# A minibinder against Aerococcus acylphosphatase

Target sequence: MKTYRLNVIGRVQGVGYRNSTTFIGEKMGLAGSARNLEDGSVEVIVQASEDQLNDFIRALKDQHTNPFARVDGVQLMETFESEKMTKFTAIY

Starting binder sequence: SNISSSEGIEKFVKKLLEKVGEIYKKKGFSKELIDKFAKMVLDELEEVKKKRGPELKVDLDVTEEDLDNMSEDDLFALLYKIMRQMYNN

In silico complex, binder last:
Amino acid sequence: MKTYRLNVIGRVQGVGYRNSTTFIGEKMGLAGSARNLEDGSVEVIVQASEDQLNDFIRALKDQHTNPFARVDGVQLMETFESEKMTKFTAIY
Amino acid sequence: SNISSSEGIEKFVKKLLEKVGEIYKKKGFSKELIDKFAKMVLDELEEVKKKRGPELKVDLDVTEEDLDNMSEDDLFALLYKIMRQMYNN
């Protein structure tokens, strides 16, 4: 299944961003994960079509979904095939 | 604890949102942003109430007293757990 690894930069840790990201993904019917990285960014793995990915990235940047986060950028780091995921989970 | 009414769920969620607001006020977030988030959550709850009716049920491992000792991450996880149960129950 086509899988994307995103890197989300900004004020995105300590503001509930991982959990709001899981909620966004689930509402869109997508599977994936969100994890805080040591450099202060958030890694997001998502399985989606290209159109769903574009909508998902737009939602990740939208202050209406989490007004406490400030997203300064979303970088597509990798595109790969992996086994189908069934949930969108926060990784701690 | 089990909460089996939309009024009971709304009361618990409002208390949860108060705790989130207290944490973010200390972090320097404006009242406008805190109130905006609270409105977004309560509007979502109202949409679910319209679709599912007044007898919504959630099953929580925590009480209102537990909220005082929960981390930011735990409070957000609890909020989204409530929302998931409302959509699915």
């Amino acid at each position: 299944m086509k899988t994307y690894r995103l890197n989300v930069i900004g004020r995105v840790q300590g503001v509930g961003y991982r959990n709001s990201t899981t909620f966004i993904g689930e509402k869109m019917g997508l599977a994936g994960s969100a994890r805080n990285l040591e450099d202060g960014s958030v890694e997001v793995i998502v399985q989606a079509s290209e159109d769903q990915l574009n909508d998902f990235i737009r939602a990740l940047k939208d202050q209406h979904t989490n007004p406490f986060a400030r997203v300064d950028g979303v970088q597509l780091m990798e595109t790969f095939e992996s086994e189908k995921m069934t949930k969108f989970t926060a990784i701690y | 604890s089990n909460i089996s009414s939309s009024e009971g769920i709304e009361k618990f969620v409002k208390k949860l949102l108060e705790k989130v607001g207290e944490i973010y006020k200390k972090k320097g977030f404006s009242k406008e942003l805190i109130d905006k988030f609270a409105k977004m959550v309560l509007d979502e709850l109202e949409e679910v109430k319209k679709k599912r009716g007044p007898e919504l049920k959630v099953d929580l491992d925590v009480t209102e007293e537990d909220l005082d000792n929960m981390s930011e991450d735990d409070l957000f996880a609890l909020l989204y757990k409530i929302m998931r149960q409302m959509y699915n129950n």

Nothing here is measured experimentally; all structures and binding effects are computational predictions.

## Around target Val15 and Phe68

Mutating phenylalanine 76 to glutamine and alanine 77 to phenylalanine, both in binder helix 4, is expected to lower affinity. Phe76 originally rests against target Gly16, Asn19 and Phe68, while Ala77 only grazes Asn19. The candidate has no reliable placement on the target, so the cause is unclear. The starting design remains the reference, the best design so far.

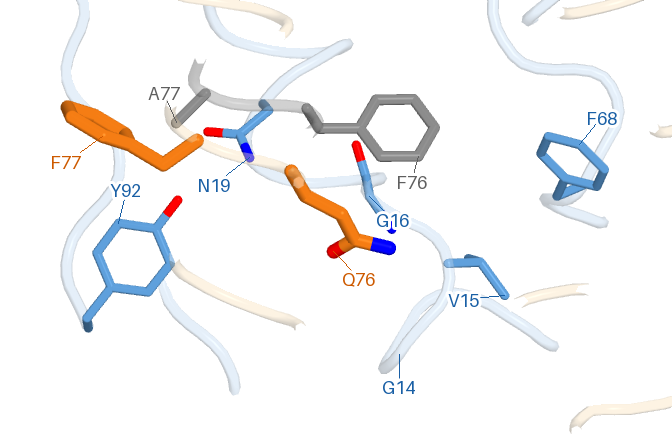
Phenylalanine 76 to glutamine and alanine 77 to phenylalanine near target Gly16, Asn19 and Phe68, with old side chains gray, new ones orange and target residues blue. Here and below, any dashes link polar atoms that lie close in one sampled model; the discussion ignores those that don't recur across predictions.

Isoleucine 34 to valine with phenylalanine 76 to alanine: probably a wash for predicted binding. Val34, in helix 2, still meets target Phe68, while Ala76 retains only Asn19. The ring at 76 therefore seems dispensable here. Neither mutation is kept.

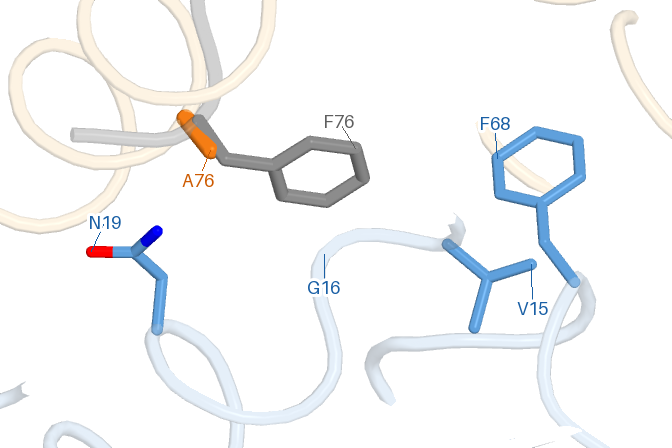
Phenylalanine 76 to alanine near target Val15, Gly16, Asn19 and Phe68.

Tyrosine 24 to phenylalanine, in helix 1, appears strongly favorable to predicted binding. The ring still lies against target Val15 and Phe68 but gives up its hydrogen bond to the Val15 backbone. Elsewhere, the backbone of binder Asp73 gains a hydrogen bond to target Asn19. Burying a hydroxyl in this nonpolar patch may cost more than its bond repays. The candidate becomes the reference.

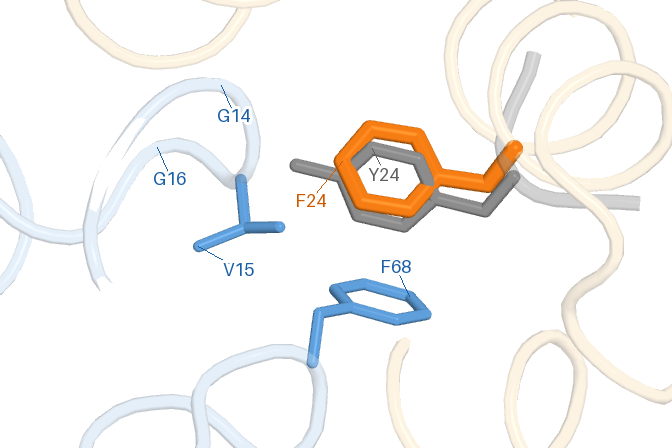
Tyrosine 24 to phenylalanine beside target Gly14, Val15, Gly16 and Phe68.

## The periphery and the target's helix

The asparagine 2 to isoleucine candidate is predicted to bind about as tightly as the reference. Neither side chain in this terminal loop steadily touches the target, and the mutation is dropped.

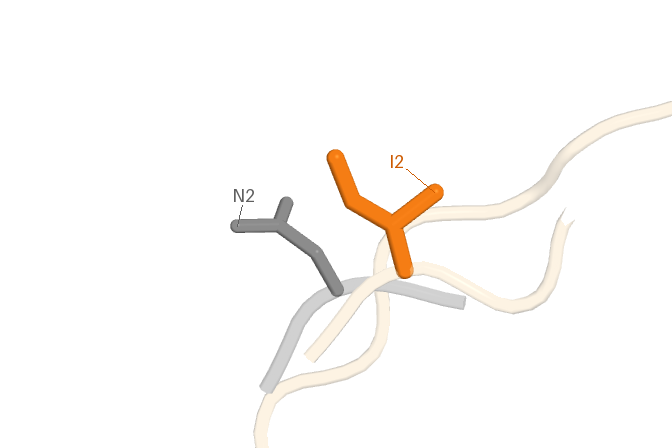
Asparagine 2 to isoleucine, with no target residue near enough to draw.

With glutamate 44 to methionine and arginine 52 to lysine, both in helix 2, computed binding comes out stronger. Position 44 loses its salt bridge to target Lys27, and neither new residue makes a lasting contact. Binder Tyr80 gains a hydrogen bond to the target's Thr65 backbone, and binder Tyr87 reaches target Lys27. Meanwhile, binder Met40 leaves target Pro67, binder Glu72 leaves target Gly14, and the Asp73 backbone bond disappears. This resettling may explain the gain, but neither mutation can be credited alone. Both carry forward.

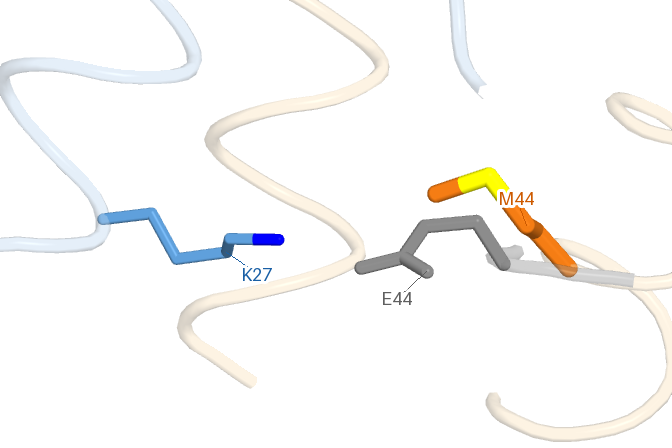
Glutamate 44 to methionine near target Lys27.

Leucine 33 to threonine with arginine 84 to lysine is expected to leave affinity intact. Thr33, in helix 2, still contacts target Pro67 and Phe68. Lys84, in helix 4, preserves the hydrogen bond to target Thr22, the packing against Phe23 and the salt bridge with Glu26. The replacements seem to do much the same jobs, and the reference stands.

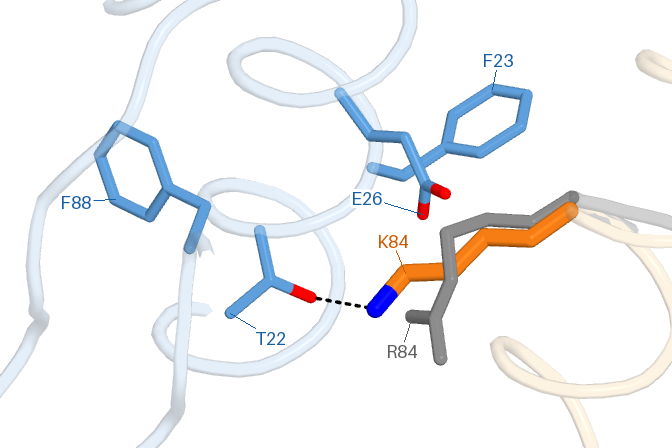
Arginine 84 to lysine near target Thr22, Phe23 and Glu26.

Glutamate 18 to lysine, methionine 44 to lysine, valine 48 to alanine and methionine 86 to isoleucine: a probable improvement in predicted binding. These positions, spread over helices 1, 2 and 4, have no stable target contact before or after. Binder Tyr80 adds packing against target Thr65, while binder Tyr87 loses target Lys27. The contacts do not clearly explain the result. All four mutations enter the reference.

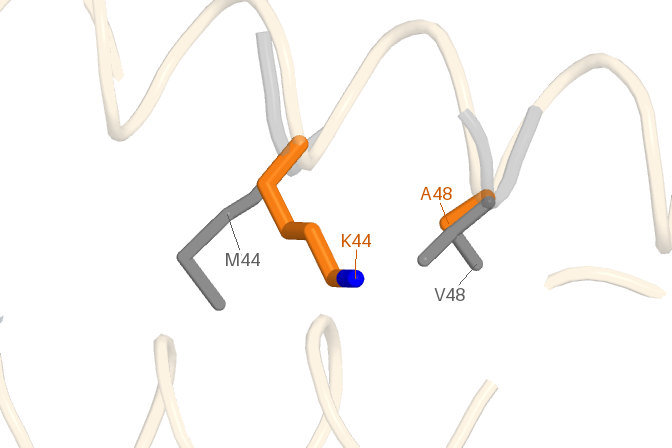
Methionine 44 to lysine and valine 48 to alanine, with no target residue within drawing range.

## The binder's aromatic residues and their neighbors

Phenylalanine 37 to tyrosine with tyrosine 80 to phenylalanine appears strongly unfavorable to predicted binding. Tyr37, in helix 2, keeps target Pro67 and Phe68. Phe80, in helix 4, keeps target Asn19, Ser20 and Phe23 but loses both the packing and the backbone hydrogen bond at Thr65. That lost anchor could be responsible, as could the new hydroxyl at 37 beside nonpolar residues. The pair is discarded.

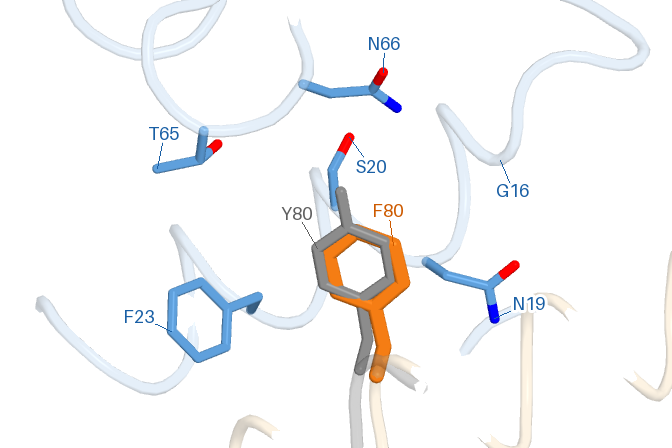
Tyrosine 80 to phenylalanine among target Asn19, Ser20, Phe23 and Thr65.

The glycine-bearing candidate, phenylalanine 29 to glycine, is predicted to bind far less tightly than the reference. From the loop after helix 1, Phe29 covers target Arg11, Val15 and Phe68, and glycine holds none of them. The ring probably shields this patch from water, and glycine may also loosen the loop. Phe29 stays.

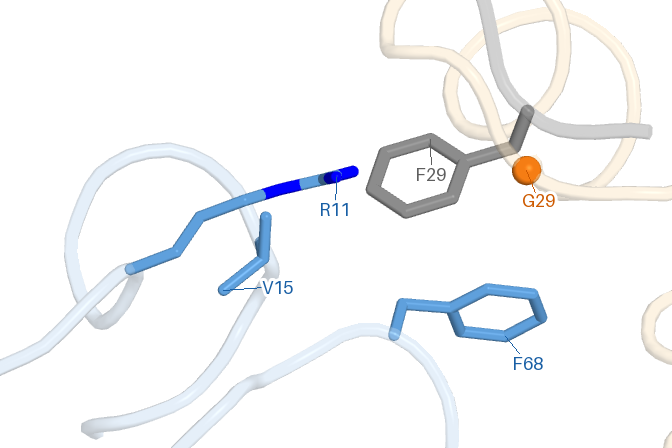
Phenylalanine 29 to glycine beside target Arg11, Val15 and Phe68.

With arginine 84 to methionine and asparagine 89 to glutamine, modelled binding comes out stronger. Position 84 gives up its hydrogen bond to target Thr22 and its salt bridge with Glu26, and now lies along target Phe23, Glu26 and Lys27. Methionine plausibly suits the ring and the nonpolar stems of these residues. Terminal position 89 has no persistent contact either way, though its contribution is not tested separately. This candidate is the new reference.

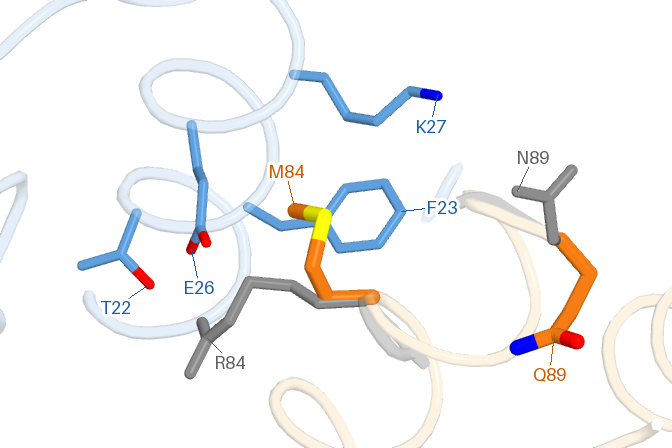
Arginine 84 to methionine and asparagine 89 to glutamine, shown with target Thr22, Phe23, Glu26 and Lys27.

Leucine 33 to isoleucine with phenylalanine 76 to tyrosine is expected to leave affinity essentially unchanged. Ile33 keeps target Pro67 and Phe68. Tyr76 retains the current contacts with target Val15 and Gly16, and adds packing and a backbone hydrogen bond at Gly14. The new bond may only offset the water the hydroxyl sheds. Neither mutation is adopted.

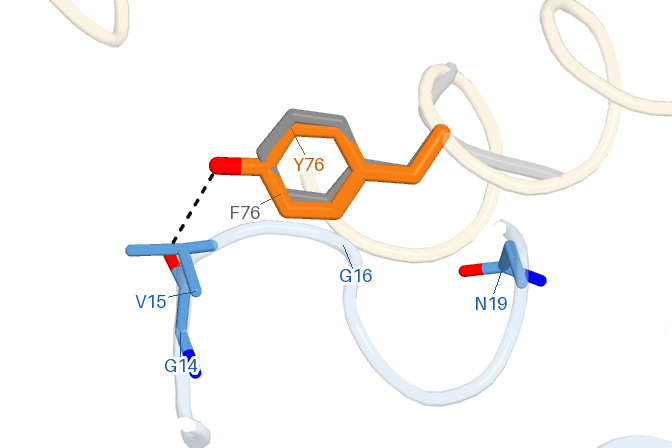
Phenylalanine 76 to tyrosine near target Gly14, Val15 and Gly16.

Phenylalanine 29 to tyrosine with tyrosine 80 to glutamine: probably a large impairment of predicted binding. The candidate has no dependable pose, so its contacts cannot be read. It adds a hydroxyl to the ring covering target Val15 and Phe68 and removes the ring spanning target Phe23 and Thr65, and either could be costly. The reference is unchanged.

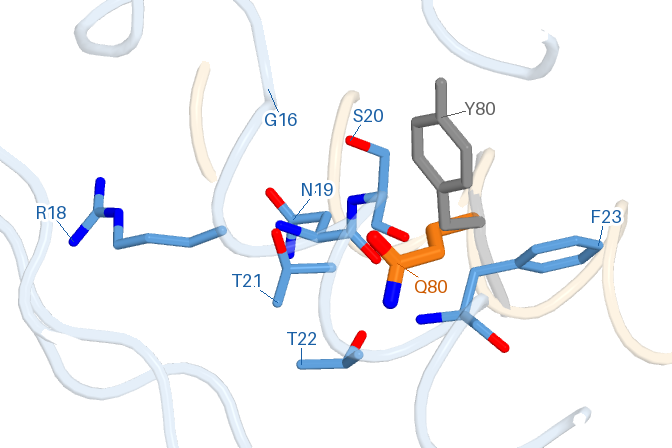
Tyrosine 80 to glutamine, overlaid on the earlier design's pose, near target Asn19, Ser20 and Phe23.

## The faces of the binder's helices

Phenylalanine 37 to lysine with alanine 77 to phenylalanine seems highly unfavorable to modelled binding. Lys37 still touches target Pro67 and Phe68 but brings positive charge close to target Arg11. Where Ala77 only brushes target Asn19 and Tyr92, Phe77 presses on Asn19, Ser20 and Phe23. The pose shifts: binder Phe29 loses target Val15 and Phe68, and binder Leu33 loses Pro67. Binder Val20 and Phe76 now reach Phe68, and binder Val41 reaches Pro67. Repulsion at 37, bulk at 77 or both may displace the binder. The pair is dropped.

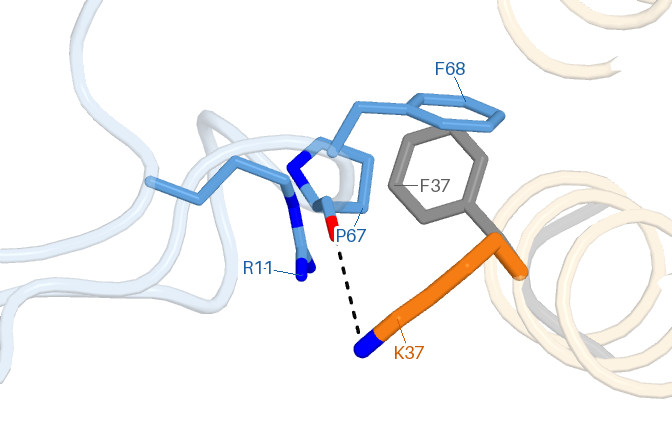
Phenylalanine 37 to lysine near target Arg11, Pro67 and Phe68, with the old binder overlaid on the new pose.

The candidate combining isoleucine 34 to glutamate, alanine 77 to tyrosine, tyrosine 80 to arginine and methionine 84 to glutamine is predicted to bind much less tightly. No trustworthy pose emerges. Charged or polar groups replace side chains that cover target Phe68 and Phe23, and position 77 again grows bulky, but the effects cannot be separated. None carries forward.

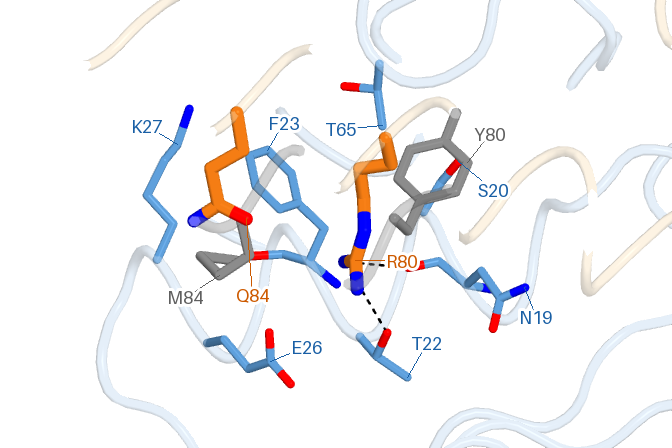
Tyrosine 80 to arginine and methionine 84 to glutamine near target Phe23, Glu26, Lys27 and Thr65.

With isoleucine 34 to alanine and phenylalanine 76 to serine, computed binding comes out far weaker. Both side chains shrink, one at target Phe68 and the other at Val15 and Gly16, and the binder's placement becomes uncertain. Since the starting design tolerates Val34 with Ala76, the further trimming at 34, the polarity of serine or the changed background may matter. The reference holds.

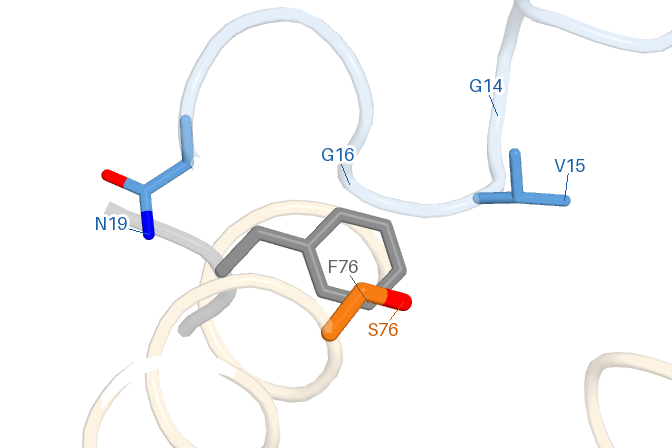
Phenylalanine 76 to serine near target Gly14, Val15 and Gly16.

Serine 1 to asparagine, lysine 27 to arginine, tyrosine 80 to phenylalanine and methionine 84 to arginine are together expected to lower affinity sharply. Position 1 stays clear of the target. Binder Arg27, in helix 1, keeps the hydrogen bond to the target's Gly14 backbone and adds packing there. Phe80 loses target Thr65 and Phe23 while picking up Asn66, and binder Met83 also leaves Phe23. Arg84 restores the salt bridge with target Glu26 but loses target Lys27. The lost Thr65 anchor and thinner cover over Phe23 are plausible causes. The candidate is set aside.

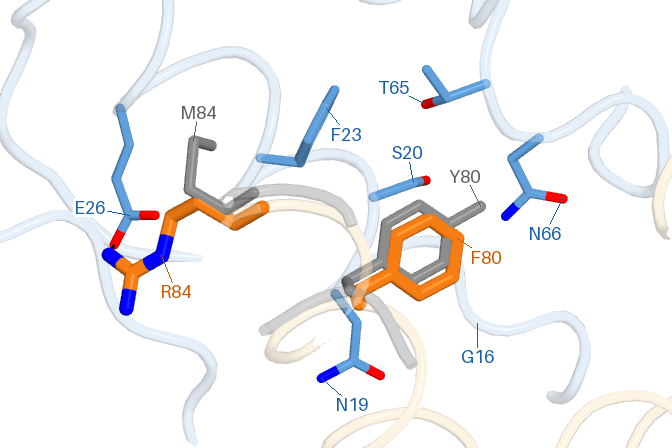
Tyrosine 80 to phenylalanine and methionine 84 to arginine near target Phe23, Glu26, Thr65 and Asn66.

## The resulting interface

The best design is the reference that introduces Met84 and Gln89, also carrying Lys18, Phe24, Lys44, Ala48, Lys52 and Ile86. It has a confidently modelled interface and is predicted to bind far better than the start.

Final binder sequence: SNISSSEGIEKFVKKLLKKVGEIFKKKGFSKELIDKFAKMVLDKLEEAKKKKGPELKVDLDVTEEDLDNMSEDDLFALLYKIMMQIYNQ

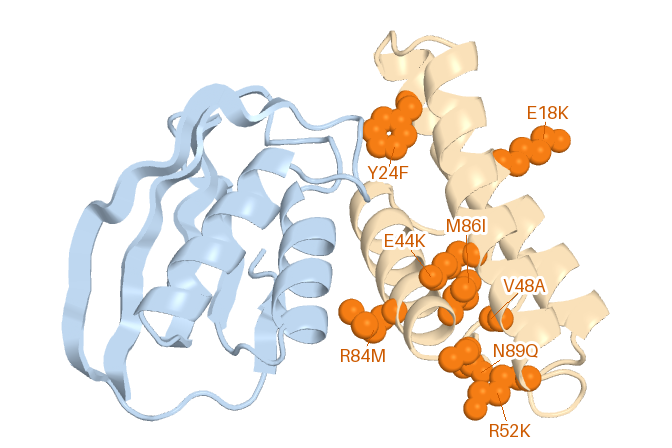
The whole final complex, with the target pale blue, the binder pale orange and side chains that differ from the start as orange spheres.

The predictions favor nonpolar cover over target Val15, Pro67 and Phe68, supplied by binder Phe24, Phe29, Leu33, Ile34 and Phe37. The clearest evidence is for phenylalanine over tyrosine at 24 and for keeping the ring at 29. Positions 33 and 76 accept several replacements, and 34 accepts valine.

Around target Phe23, they favor binder Tyr80, Met83, Met84 and Tyr87. Tyr80 offers both a ring and a hydroxyl for the target's Thr65 backbone, and every candidate replacing it fares far worse, though always alongside other mutations. The design also retains polar links from binder Lys27 to the target's Gly14 backbone and from binder Asp73 to target Arg18, whereas salt bridges from binder positions 44 and 84 appear expendable.

On the evidence of combined mutations, the predictions argue against bulky rings at binder position 77, positive charge near target Arg11, charged residues over the nonpolar patches, and cutting 34 and 76 back to alanine and serine together.